Side-chain replacements in a minibinder against a tetratricopeptide repeat protein

A binder for this site on a tetratricopeptide repeat protein has to cover a largely helical surface of methionine and aromatic side chains while accommodating the acidic and polar groups beside them. Burying nonpolar surface is generally favorable, but a polar group stripped of water needs a new partner. All structures and outcomes described here are computed predictions, untested by experiment.

Target sequence: MLSQILTQNPNDAFARYGLAMEYVSQKRIDEGLAEFDRLIELVPDYVPAYQMSAQTLVAAGRTEDAVARLHLGIATANRTGNQHALAEMEALREDLTA

Starting minibinder, 91 residues: SIALERAVKRFISALLKASSMTRDEKVKLAFQLYSRLAPVGMSNEVEDLLARGMFLLFFPGDDSIFDEGDDGDESQEEIEELMEQAVAAAQ

The binder meets the target mainly through its second and third helices. Each variant is made from the best design so far, called the current lead, and is compared with it.

Under D24V and A51Y together, the predicted affinity falls steeply. In the starting binder, D24 on helix 2 lies near the like-charged target E22, while A51 on helix 3 rests against target Y17 and P48 and hydrogen-bonds to that tyrosine through its backbone. The variant cannot be placed reliably on the target. Crowding by the new tyrosine is plausible, but the paired replacements cannot be judged separately here.

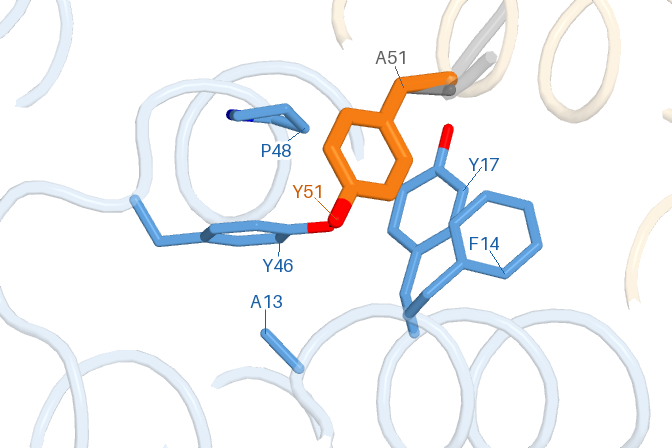
Binder replacement A51Y is shown with the old side chain in gray, the new one in orange, and target residues including Y17 and P48 in blue. Here and below, any dashes link polar atoms that lie close in one sampled model; the text goes by what most predictions agree on, which may be fewer bonds.

N44P, on helix 3, seems neutral for predicted binding. The asparagine hydrogen-bonds to the backbone of target T80 and touches target N82, whereas proline finds no lasting partner. A new hydrogen bond from binder R52 to target H84 may compensate. The starting design remains the current lead.

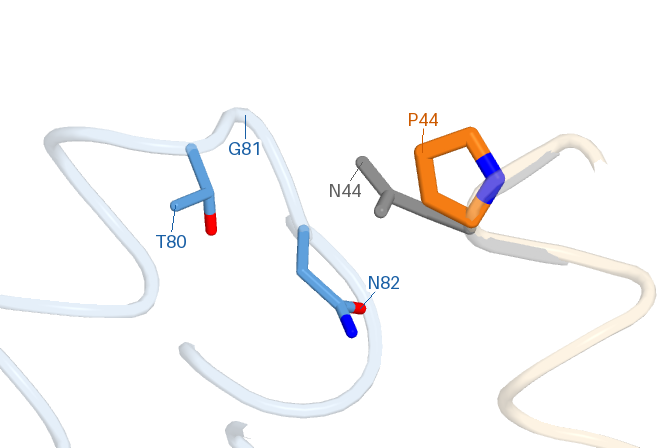
N44P is shown beside target T80, G81 and N82.

L50K, also on helix 3, probably makes a worse binder, according to the prediction. Both side chains lie against target F14, but lysine brings a charge to a nonpolar contact, where shedding water may be costly. Binder E47 also loses touch with target Y46.

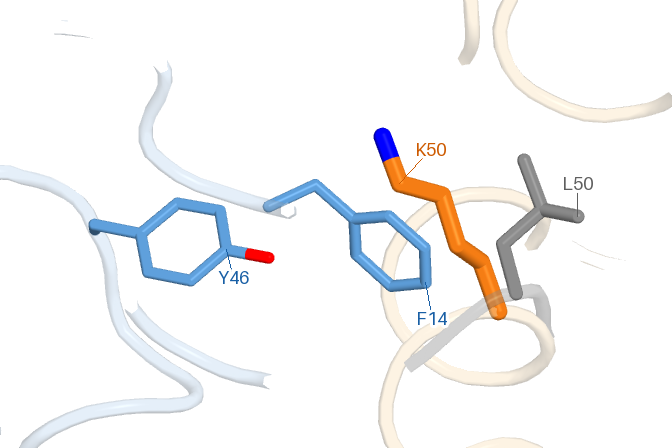
L50K is shown with target F14 and Y46.

Introduced into the current lead, R23N and F58N produce a predicted loss in binding. On helix 2, binder R23 only grazes target S25, and N23 has no stable contact. On helix 3, binder F58 covers target M21, E22 and S25, of which N58 reaches only M21. The lost aromatic cover is the likelier cause, although neither replacement is tested alone.

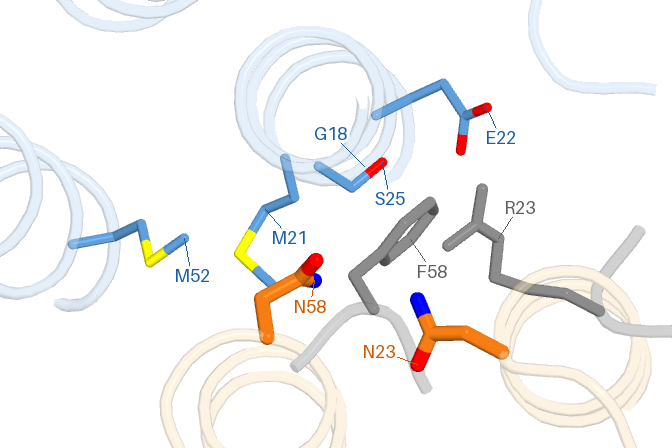
F58N and R23N are shown with target residues including M21, E22 and S25.

Computed binding strength for the F55I variant seems lower than for the current lead. The phenylalanine on helix 3 lies against target M21 and M52; isoleucine keeps M52 but exchanges M21 for target Q51. The binder shifts, and its V27 leaves target M1 and L2, so the cost may be spread across the interface.

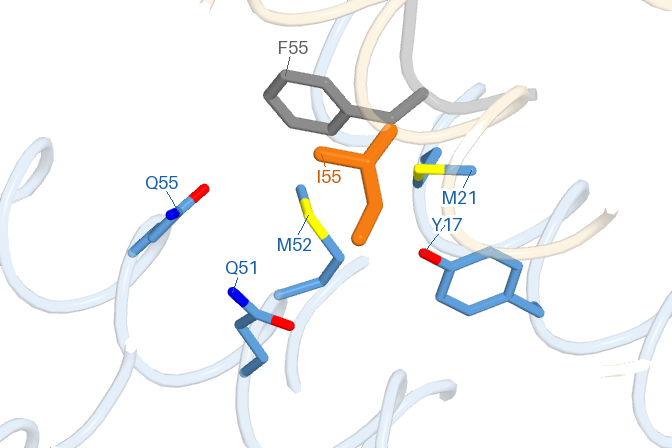
F55I is shown with target residues including M21, Q51 and M52.

V46I, when placed in the current lead, leaves predicted binding about where it was. Neither side chain at this helix 3 position engages the target consistently, which probably explains the indifference. The replacement is not kept.

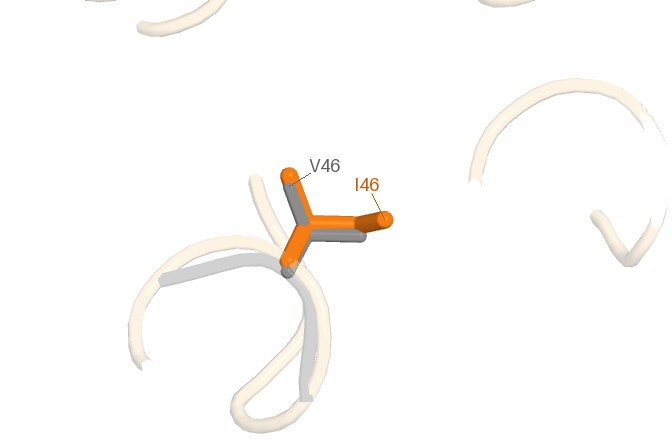
V46I is shown with no target residue near enough to be drawn.

Under F31W and M54F, the modelled affinity moves downward. On helix 2, binder F31 contacts target I5, D12 and A15, while tryptophan lies against target L2, F14 and A15. On helix 3, binder F54 retains the methionine's contacts with target F14 and Y17 and adds G18. The extra bulk may fit poorly, but the loss cannot be assigned to either position.

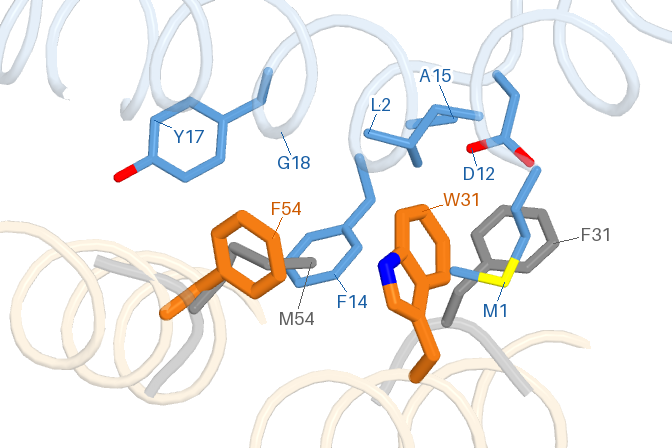
F31W and M54F are shown with target residues including L2, F14, A15 and Y17.

F55V seems to help predicted binding, and this variant becomes the current lead. Valine keeps target M21 and M52 and also reaches Y17. Binder A30 now meets target F14 and binder R52 hydrogen-bonds to target H84, although the backbone bond from binder A51 to target Y17 is lost. A compact side chain may let the helices settle better. Since isoleucine is also branched and nonpolar yet fares worse, exact size appears to matter.

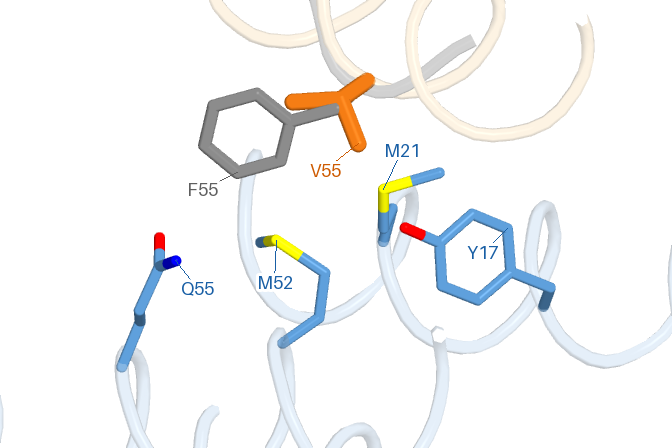
F55V is shown with target Y17, M21, M52 and Q55.

F58T is predicted to give a far worse binder. In the current lead the ring lies across target M21 and E22, and with threonine no dependable bound arrangement emerges. As with the variant containing F58N, a short polar side chain seems unable to stand in for the broad nonpolar face.

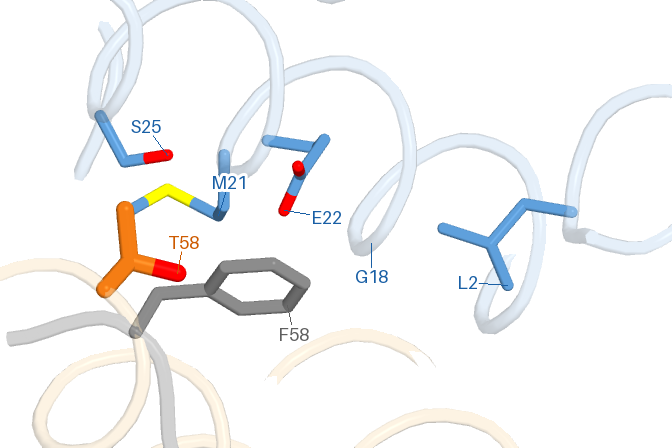
F58T is shown with target residues including G18, M21 and E22.

Introduced alone into the current lead, D24V produces no net change in computed binding and is not retained. Valine removes the like charge near target E22 but makes no persistent contact of its own. That repulsion therefore seems to cost little, which points to A51Y as the likely source of the earlier paired loss.

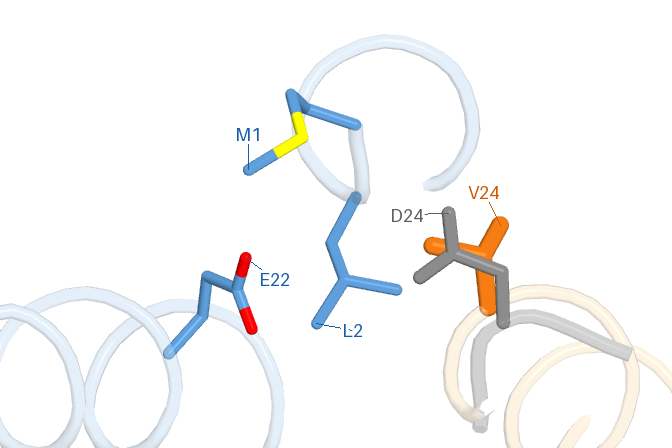
D24V is shown with target M1, L2 and E22.

Predicted binding for the R52A variant is weaker than for the current lead. This helix 3 arginine forms a salt bridge with target E88, and both leans on and hydrogen-bonds to target H84. Alanine merely brushes H84, and the binder shifts. The long, positively charged side chain probably anchors this part of the interface.

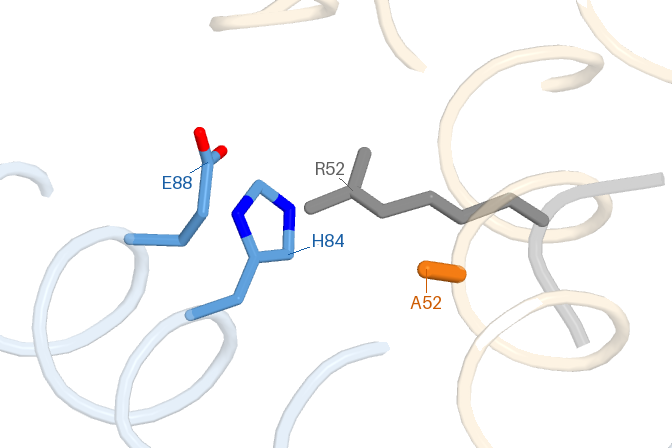
R52A is shown with target H84 and E88.

A51W, when placed in the current lead, shifts modelled binding sharply for the worse. Tryptophan still touches target Y17 and P48, but binder A30 loses target F14, binder E47 loses target Y46, and the salt bridge to target E88 breaks. Taken with the variant containing A51Y, this suggests that a large ring here pushes the surrounding surfaces apart.

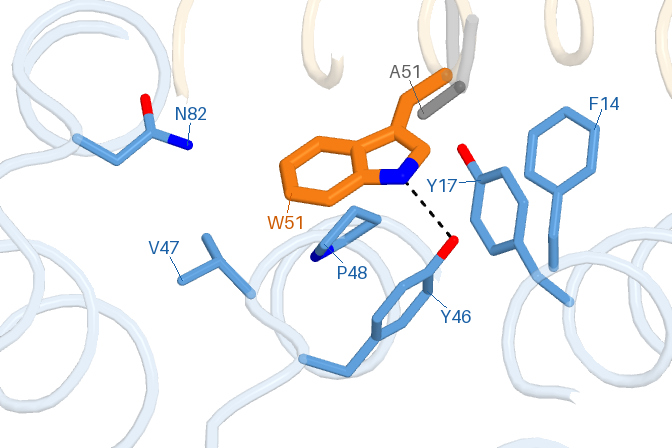
A51W is shown with target residues including Y17, Y46 and P48.

Under Y34H, the predicted affinity rises greatly, and the replacement joins F55V in the current lead. Both rings at this helix 2 position rest on target F14. Elsewhere, binder F58 gains target G18, while binder R52 stops leaning on target H84 but keeps its hydrogen bond. The smaller ring may fit more comfortably, though these modest changes do not explain so large a gain.

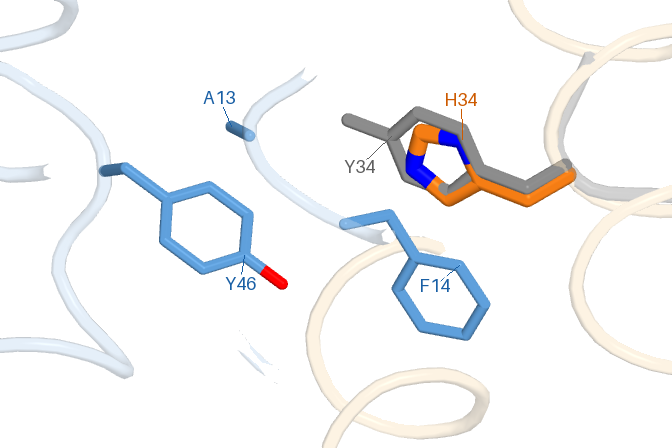
Y34H is shown with target A13, F14 and Y46.

F31V is probably a neutral change for computed binding, and it is not carried forward. Valine keeps target I5 and A15 and trades target D12 for F14. An aromatic ring thus seems dispensable at this position.

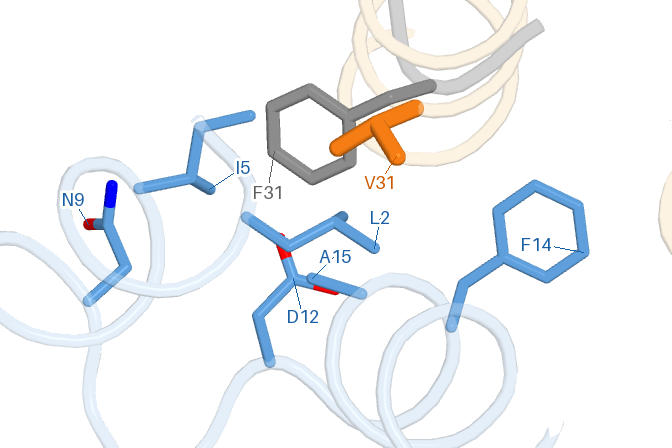
F31V is shown with target residues including I5, D12, F14 and A15.

Introduced into the current lead, N44S produces a loss in expected binding. Serine maintains neither the hydrogen bond to the backbone of target T80 nor the contact with target N82, and binder F58 withdraws from target G18. Serine may be too short to reach the target loop. However, proline gives up the same loop contacts without penalty in the starting design, so their loss is an incomplete explanation.

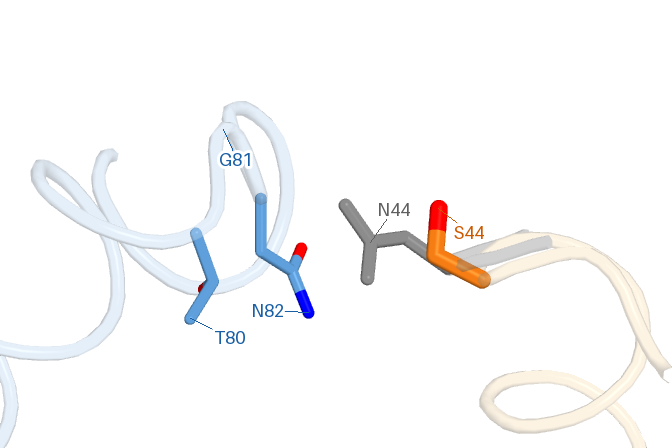
N44S is shown beside target T80, G81 and N82.

Predicted binding strength for the variant with F31H and F59L seems higher than for the current lead, and both replacements are kept. Binder H31 lies against target I5, F14 and A15 and hydrogen-bonds to target D12, which phenylalanine could only touch. In the loop after helix 3, binder L59 retains target M21 and S25 but gives up V24. Binder K28 also loses target M1, and binder M54 loses target M21. A polar partner for the aspartate is a plausible benefit, but neither replacement can be credited alone.

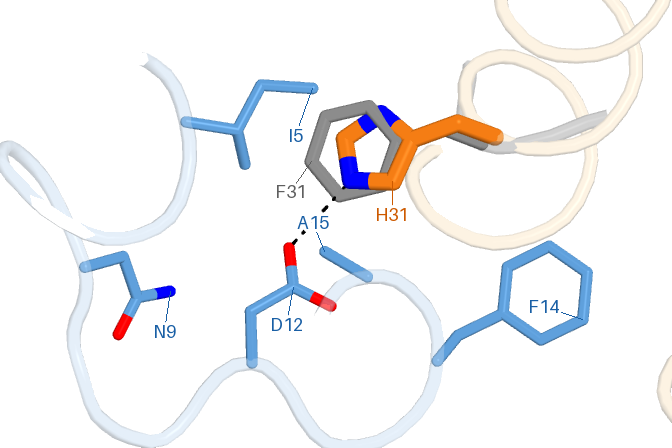
F31H is shown with target I5, N9, D12, F14 and A15.

The best design overall carries F31H, Y34H, F55V and F59L. Its interface is modelled with confidence, and it is predicted to bind far better than the starting design.

Final sequence: SIALERAVKRFISALLKASSMTRDEKVKLAHQLHSRLAPVGMSNEVEDLLARGMVLLFLPGDDSIFDEGDDGDESQEEIEELMEQAVAAAQ

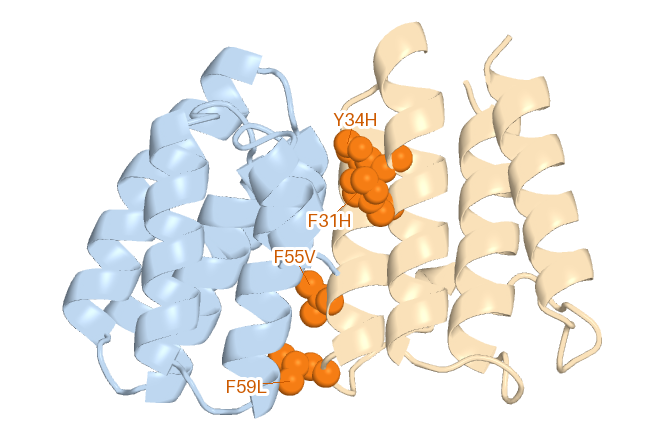
The final complex is shown with the target in pale blue, the binder in pale orange, and the side chains that differ from the start as orange spheres.

Against this target, the predictions favor closely fitted nonpolar contacts along binder helix 3. These include leucine at position 50 against target F14, a small alanine at 51 against target Y17 and P48, valine at 55 among target Y17, M21 and M52, and phenylalanine at 58 across target M21 and E22. On helix 2 they favor histidine at 34 beside target F14, and histidine at 31 near target D12 when it is paired with leucine at loop position 59. At the polar edge they favor arginine at binder position 52 for target H84 and E88 and, less certainly, asparagine at 44 for the loop around target T80.

The changes to avoid in the binder, by the same predictions, are large rings at 51, short polar side chains at 58, lysine at 50, isoleucine at 55, alanine at 52, serine at 44, and enlargement of 31 and 54 together. The replacements tried at 24 and 46 make little difference on their own.